# Reshaping a minibinder against Rpo7

The surface this binder covered ran along an exposed strand near the target's N-terminus and across a neighbouring patch of strands and loops. The target was Rpo7, a subunit of DNA-directed RNA polymerase from Aeropyrum. The 67-residue binder laid its own strand against the first region and two helices against the second.

Target sequence: MYYEYVVEEWIGMEPASIYSSEDLDKAALEHLRRLEGRIDEEMGVIVAVLDAKIVGDGVIPPVGGDPSIYYPVRYRVLAFKPVQLEVVRGVVTRADDFGLVVNLGPLDGKVHRSQIMDEGVELLPDRSGFVGLASKREIRVGDVVRARVVHVSKPSRTAQIIGIGLTMRQPYLGKEEWLAAEAKRG

Starting binder: QREFSSRSKRIIPRPVEDIAEELQDQLETLAAAQVANNPRRPYRSMQEKIQLIKELVREMRAEGLLQ

A model of the two together, with the target as the first chain:
């Protein structure tokens, strides 16, 4: 799910960046865009730095060797963080023998074939999706689906990618087309 | 940077229900169209997806849909 965060922190900026800008808030914003694409333990994937404002005077650290000037900055980020048990929507981008890959935004989730439907499923011969053996309903690449996050692997030094496990085997989950048709029948 | 950041860093979550829904709807539409046109190609890398989201957010802000 997407979240907006307001972050207040001291940011070290290079003097060249400061001198080349007529607007320190814009210089801070441009510097902070380095965070875009990084994974934060609390916020998840930082997808955009929305604005930044310097909220106090610059400070030069007392220990030498760092030429940076430090400013207290308040900035806003848009971040994407998968949360266990959260219901999410996405688009099926791949199907294979193991299941589905679903794009959720900046990250992908995986639905194991046992978690696609509340019945046995078979991979279609052209590998474009799965068919339910009882219902004969299909989920294919390009379909919009609703799923629940059942597992989130946390990022670490050795696993820099957030892993997301999904299920569609619960009430009100699955292909959005099916859910819309069920709602009409009441 | 290290000492200052660790002692002064403060993170405050804000709700984004309206932007999240609109952004998600646009991303789903684009993803569905792309995979329909190129069903055998890998979908966008994480960096390509982030760039797309940044462009959409910029457009939404210019239209007044996001402050």
């Amino acid at each position: 799910m997407y979240y907006e965060y307001v972050v207040e922190e001291w940011i070290g900026m290079e003097p060249a960046s400061i001198y080349s800008s007529e607007d320190l808030d814009k210089a801070a914003l441009e510097h902070l865009r380095r965070l875009e694409g990084r994974i934060d333990e609390e916020m998840g994937v930082i997808v955009a730095v929305l604005d930044a404002k310097i909220v106090g005077d610059g400070v030069i650290p007392p220990v030498g060797g760092d030429p940076s000037i430090y400013y207290p900055v308040r900035y806003r980020v848009l971040a994407f963080k998968p949360v266990q048990l959260e219901v999410v929507r996405g688009v099926v981008t791949r199907a294979d023998d193991f299941g589905l890959v679903v794009n959720l935004g900046p990250l992908d989730g995986k639905v194991h074939r046992s978690q696609i439907m509340d019945e046995g499923v078979e991979l279609l011969p052209d590998r474009s999706g799965f068919v339910g053996l009882a219902s004969k309903r299909e989920i294919r690449v390009g379909d919009v689906v609703r799923a629940r996050v059942v597992h989130v692997s946390k990022p670490s030094r050795t696993a820099q990618i957030i892993g997301i496990g999904l299920t569609m085997r619960q009430p009100y989950l699955g292909k959005e087309e099916w859910l819309a048709a069920e709602a009409k029948r009441g | 940077q290290r000492e200052f950041s660790s002692r002064s860093k403060r993170i405050i979550p804000r709700p984004v229900e309206d932007i999240a829904e609109e952004l998600q709807d646009q991303l789903e539409t684009l993803a569905a169209a792309q995979v329909a046109n190129n069903p055998r190609r890998p979908y966008r890398s994480m960096q390509e997806k982030i760039q797309l989201i940044k462009e959409l957010v910029r457009e939404m802000r210019a239209e007044g849909l996001l402050q």

All structures and binding outcomes here were computed, not measured. Each step mutated the baseline, the best binder so far, and since mutations came in groups, individual explanations are inferences.

## 1. Binder positions 1, 23 and 66

With Gln1→Tyr + Leu23→Asn + Leu66→Lys, predicted affinity fell sharply. The variant could not be placed reliably on the target. Gln1 and Leu66 had only grazed it, whereas first-helix Leu23 had rested against target Tyr2, making that polar replacement the likeliest suspect.

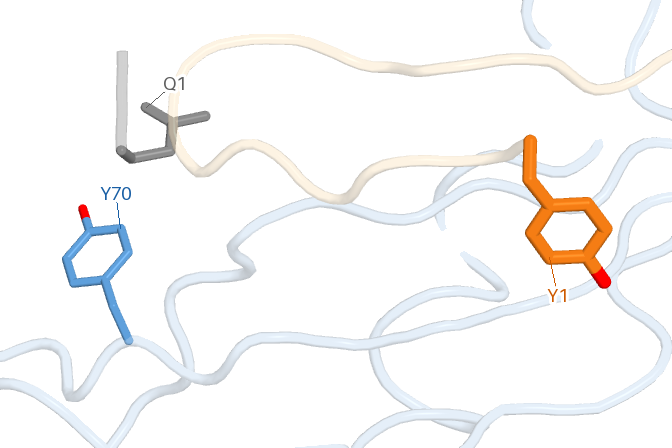
Gln1→Tyr overlaid on the earlier pose near Tyr70, with the old side chain gray, the new one orange and target residues blue. The close-ups each come from a single predicted structure, whose polar contacts are dashed; the discussion ignores those that don't recur across predictions.

## 2. Binder positions 13, 28 and 46

Pro13→Lys + Glu28→Asn + Met46→Ile improved predicted affinity and became the baseline. Lys13, in the binder's strand, reached target Tyr3 as well as Tyr5. Asn28 gave up a salt bridge to target Arg89 but met Gly90, Val91 and Val144, a nonpolar patch that may prefer an uncharged neighbour. Ile46 remained peripheral.

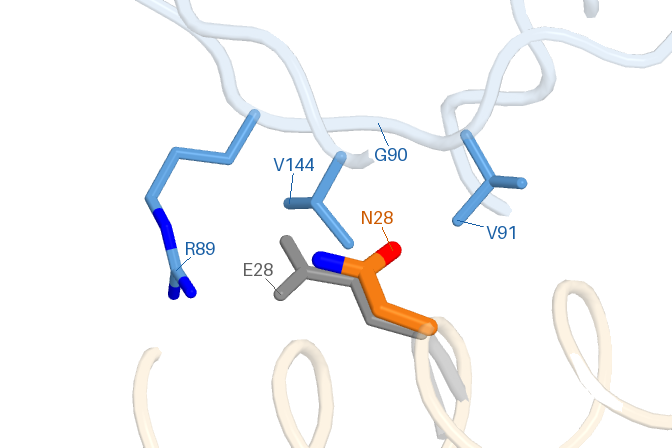
Glu28→Asn beside target Arg89, Gly90, Val91 and Val144.

## 3. Binder positions 7 and 9

Arg7→Thr + Lys9→Asp roughly matched the baseline's predicted affinity and was not kept. These loop residues lost their salt bridges to target Glu9 and Asp40. Such pairs may be worth little where water competes for the charges.

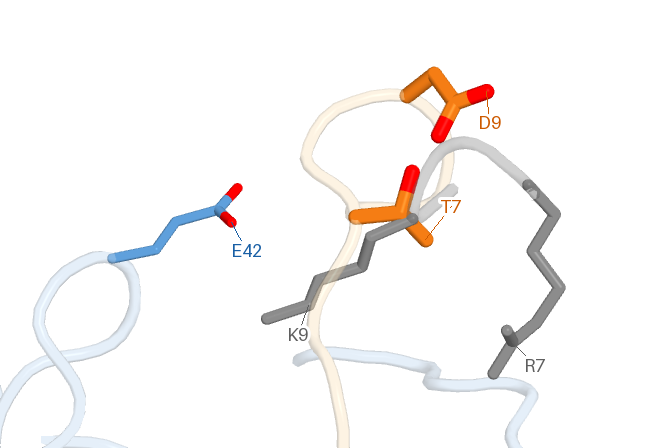
Arg7→Thr + Lys9→Asp near target Glu42, with the old binder overlaid on the new pose.

## 4. Binder positions 24, 43 and 50

For Gln24→Met + Tyr43→Phe + Ile50→Leu, the computed verdict was a loss. Gln24 had hydrogen-bonded to the target backbone at Arg89 and Leu104, which methionine's side chain could not replicate. Phe43 kept tyrosine's partners and Leu50 found nonpolar ones, so the missing bonds seemed the likelier cause.

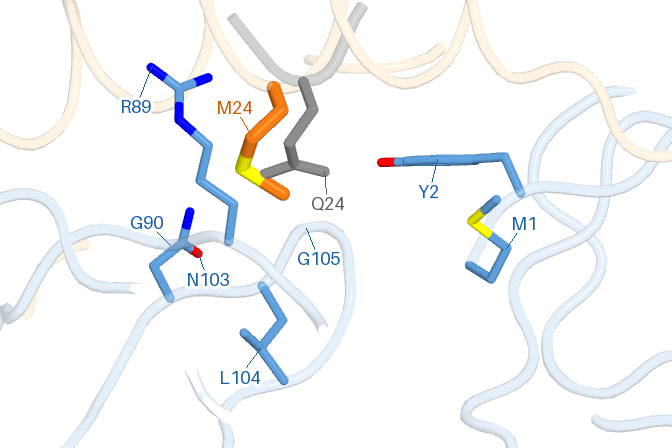
Gln24→Met among target Tyr2, Arg89 and Leu104.

## 5. Binder positions 7, 23 and 24

With Arg7→Ala + Leu23→Asn + Gln24→Leu, the binder was predicted to bind far less avidly. Asn23 lost hold of target Tyr2. Leu24 touched that ring instead, but sacrificed glutamine's hydrogen bonds. Losing Arg7's salt bridge had been tolerated earlier, which pointed to the two helix mutations.

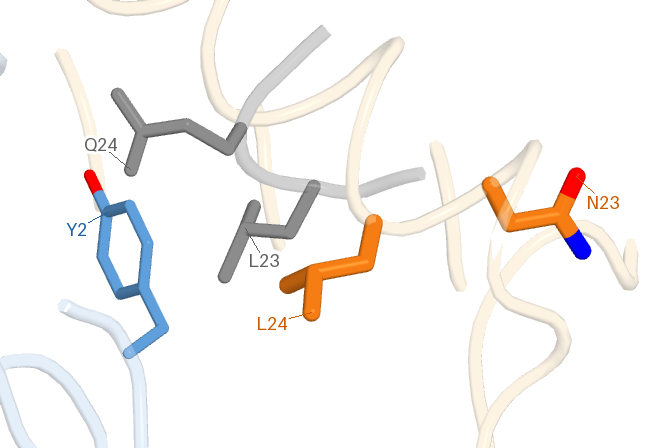
Leu23→Asn + Gln24→Leu near target Tyr2, with the old binder overlaid on the new pose.

## 6. Binder positions 11, 16 and 23

Given Ile11→Val + Val16→Ala + Leu23→Met, the variant was expected to about equal the baseline, which stayed. The smaller residues at 11 and 16 largely withdrew from the target. Met23, however, kept target Tyr2 and added Leu78, so a flexible hydrophobic chain apparently fitted, perhaps offsetting those losses.

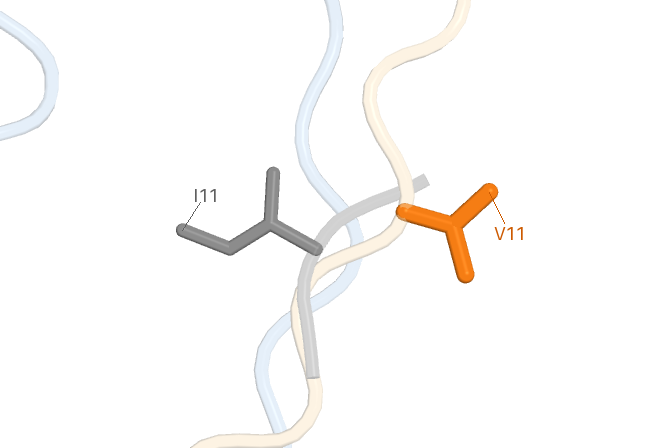
Ile11→Val, with the old binder overlaid on the new pose.

## 7. Binder positions 21, 23 and 53

After Glu21→Lys + Leu23→Phe + Ile53→Tyr, predicted affinity dropped steeply. No dependable pose emerged. Rings may have crowded the spaces where Leu23 met target Tyr2 and second-helix Ile53 met target Val47, Gly105 and Pro106. Lys21 also risked repelling target Arg89.

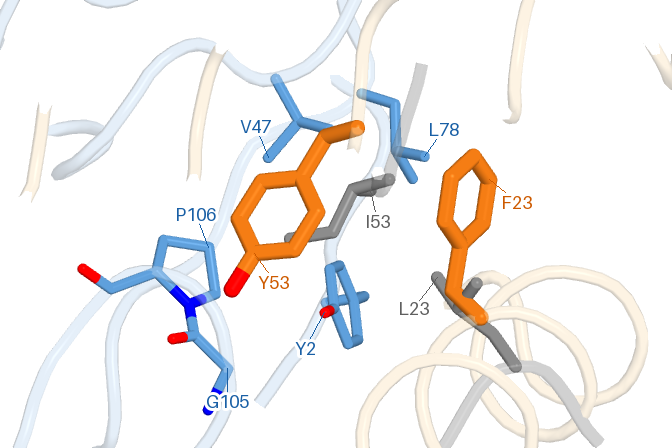
Leu23→Phe + Ile53→Tyr with target Tyr2, Val47, Leu78 and Pro106.

## 8. Binder positions 23, 28 and 32

Leu23→Tyr + Asn28→Ile + Ala32→Val greatly worsened predicted affinity. Tyr23 made no lasting contact, again suggesting that a ring fitted poorly. Ile28 left the target's Val91 patch for Met1, and although Val32 settled against Val91, that did not rescue the variant.

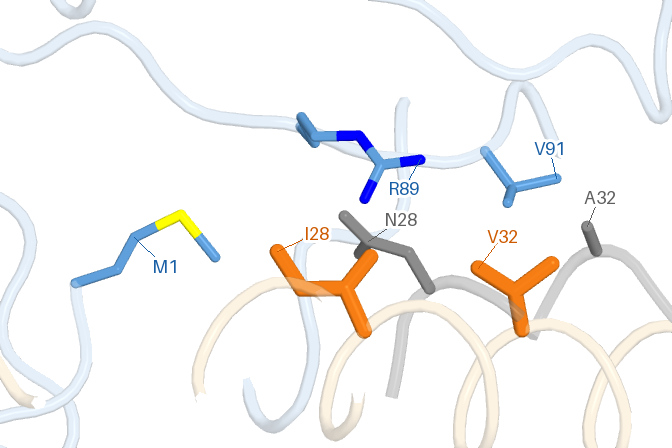
Asn28→Ile + Ala32→Val near target Met1, Arg89 and Val91, with the old binder overlaid on the new pose.

## 9. Binder positions 7, 11 and 21

Arg7→Glu + Ile11→Ala + Glu21→Pro lowered predicted affinity relative to the baseline. Glu7 and Pro21 were out of contact, and the pose moved: Ala11 met target Glu9 instead of Tyr5 and Glu42, while binder Ile12 replaced Arg10 in pairing with target Glu8. Trimming Ile11 may have let the strand slip, and proline may have strained the first helix.

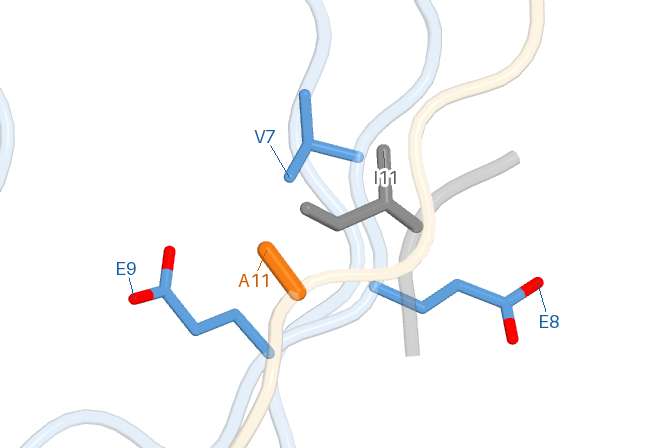
Ile11→Ala beside target Val7, Glu8 and Glu9, with the old binder overlaid on the new pose.

## 10. Binder positions 7, 9 and 10

For Arg7→Glu + Lys9→Arg + Arg10→Gln, the computed verdict was neutral, leaving the baseline unchanged. Arg9 bridged both target Glu9 and Asp40, perhaps covering for Arg7. Gln10 lost the salt bridge to target Glu8 but preserved the backbone pairing.

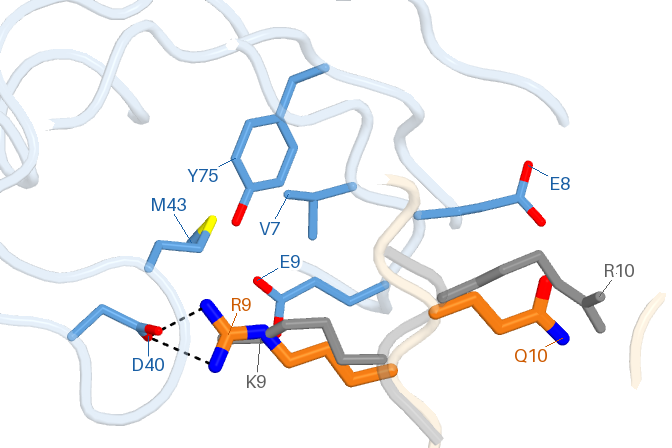
Lys9→Arg + Arg10→Gln with target Val7, Glu8, Glu9 and Asp40.

## 11. Binder positions 13, 16 and 32

With Lys13→Gly + Val16→Leu + Ala32→Arg, the binder was predicted to bind more avidly, and all three were carried forward. Gly13 surrendered most of lysine's contact, but Leu16 added a backbone hydrogen bond to target Tyr2, extending the strand pairing. Where alanine had hardly reached, Arg32 lay across target Val91 and Val144 and bonded to Gly142's backbone, plausibly using both its nonpolar stem and polar tip.

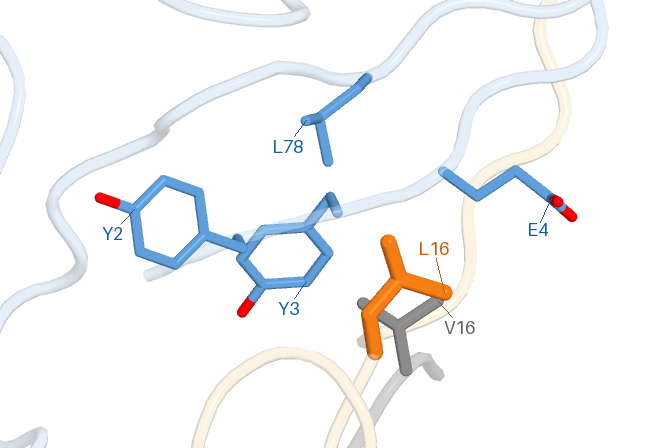
Val16→Leu beside target Tyr2, Tyr3, Glu4 and Leu78.

## 12. Binder positions 3 and 12

Given Glu3→Ile + Ile12→Pro, the variant was expected to fall short of the baseline. Ile3 gained contact with target Tyr70. Proline, however, lacks an amide hydrogen, and Ile12's backbone bonding to target Val6 disappeared. The neighbouring residues changed partners, suggesting a strand out of register.

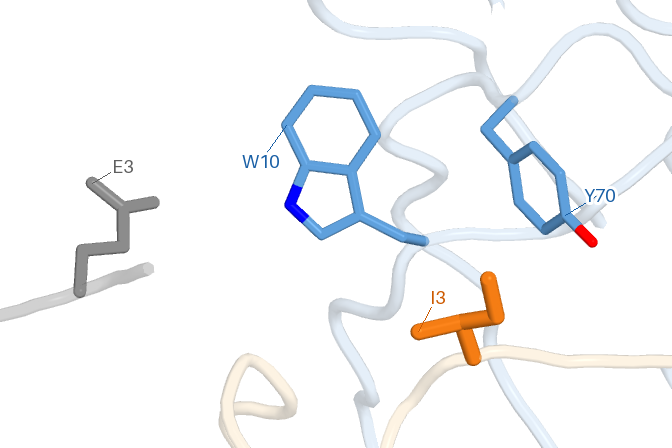
Glu3→Ile near target Trp10 and Tyr70, with the old binder overlaid on the new pose.

## 13. Binder positions 16, 24 and 54

Following Leu16→Ala + Gln24→Glu + Lys54→Tyr, predicted affinity decreased. Ala16 kept the backbone bond to target Tyr2. Glu24, lacking glutamine's hydrogen-bond donor, lost the bond to target Arg89's backbone, and Tyr54 forfeited a salt bridge to target Glu36. Either polar loss could have mattered.

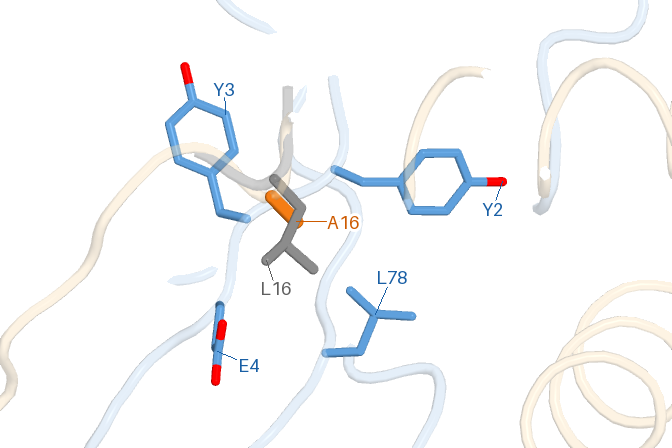
Leu16→Ala beside target Tyr2, Tyr3, Glu4 and Leu78.

## 14. Binder positions 10, 23 and 43

Arg10→Ala + Leu23→Thr + Tyr43→Trp left predicted affinity much worse. Ala10 still paired with target Glu8, while Trp43 kept target Asn103 but lost Thr93. Short, polar Thr23 only brushed target Tyr2, echoing the trouble seen with asparagine.

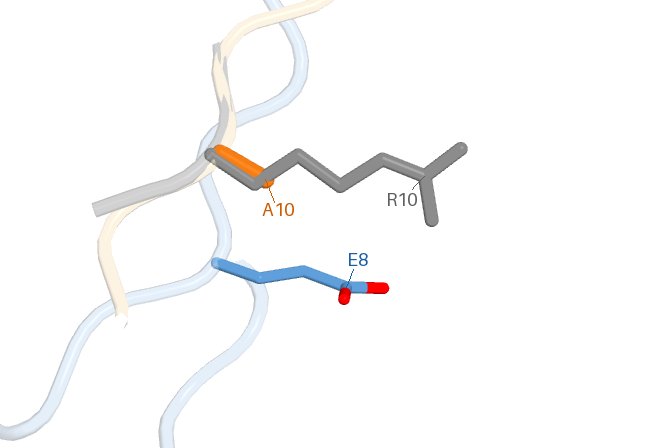
Arg10→Ala opposite target Glu8.

## 15. Binder positions 21 and 43

Glu21→Asp + Tyr43→Asn raised predicted affinity and became the baseline. Glutamate had scarcely touched target Arg89, whereas Asp21 formed a salt bridge and a backbone hydrogen bond with it. In the loop between the helices, Asn43 kept target Thr93 and hydrogen-bonded to Asp108. Both shorter residues seemed better placed for their polar partners.

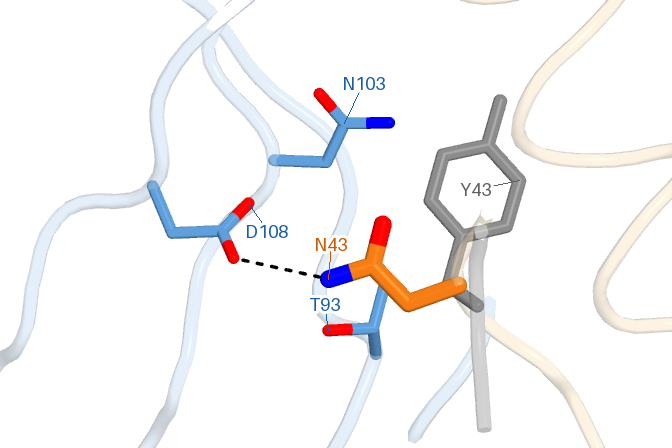
Tyr43→Asn with target Thr93, Asn103 and Asp108.

## 16. Binder positions 4 and 50

For Phe4→Ile + Ile50→Val, the computed verdict was a loss. Ile4 abandoned the contact that phenylalanine's ring had made with target Trp10. Val50 exchanged target Val45 for Val47, and binder Asn43 lost both its partners. Weaker packing at either mutated site could explain the decline.

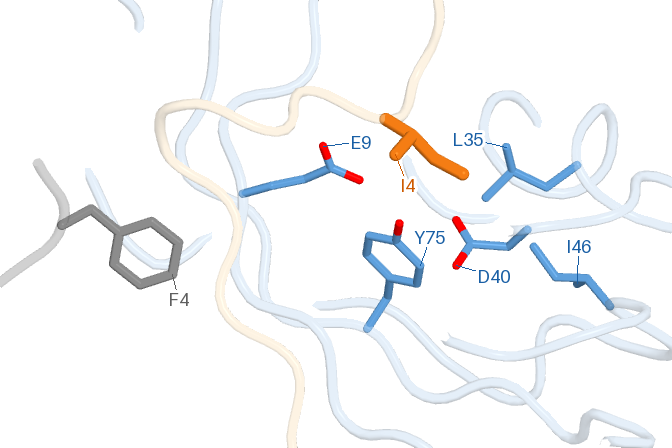
Phe4→Ile near target Glu9, Leu35 and Asp40, with the old binder overlaid on the new pose.

## What this target wants

The best design came from step 15 and also carried the mutations of steps 2 and 11. It had a confidently modelled interface and was predicted to bind far better than the start.

Final binder: QREFSSRSKRIIGRPLEDIADELQDQLNTLARAQVANNPRRPNRSIQEKIQLIKELVREMRAEGLLQ

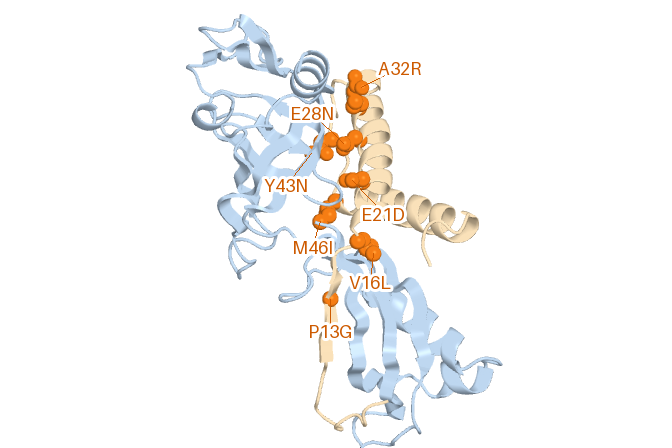
The final complex, with the target pale blue, the binder pale orange and side chains differing from the start as orange spheres.

The predictions favored an unbroken strand, with binder residues 10, 12, 14 and 16 pairing with target Glu8, Val6, Glu4 and Tyr2. They favored leucine, or possibly methionine, at binder position 23 against target Tyr2; every variant with a polar or aromatic residue there fared far worse. The best design also kept hydrophobic packing through its Phe4, Ile11, Leu16, Ile50 and Ile53.

Around that core, the models preferred well-placed polar groups: binder Gln24 bonding to the target backbone, Asp21 at target Arg89, Asn28 and Arg32 over target Val91, Asn43 at target Asp108, and Lys54 at target Glu36. Charges at binder positions 7, 9 and 10 looked negotiable. The predictions argued against proline at 12, replacing Gln24 and, more tentatively, alanine at 11, proline or lysine at 21, or a ring at 53.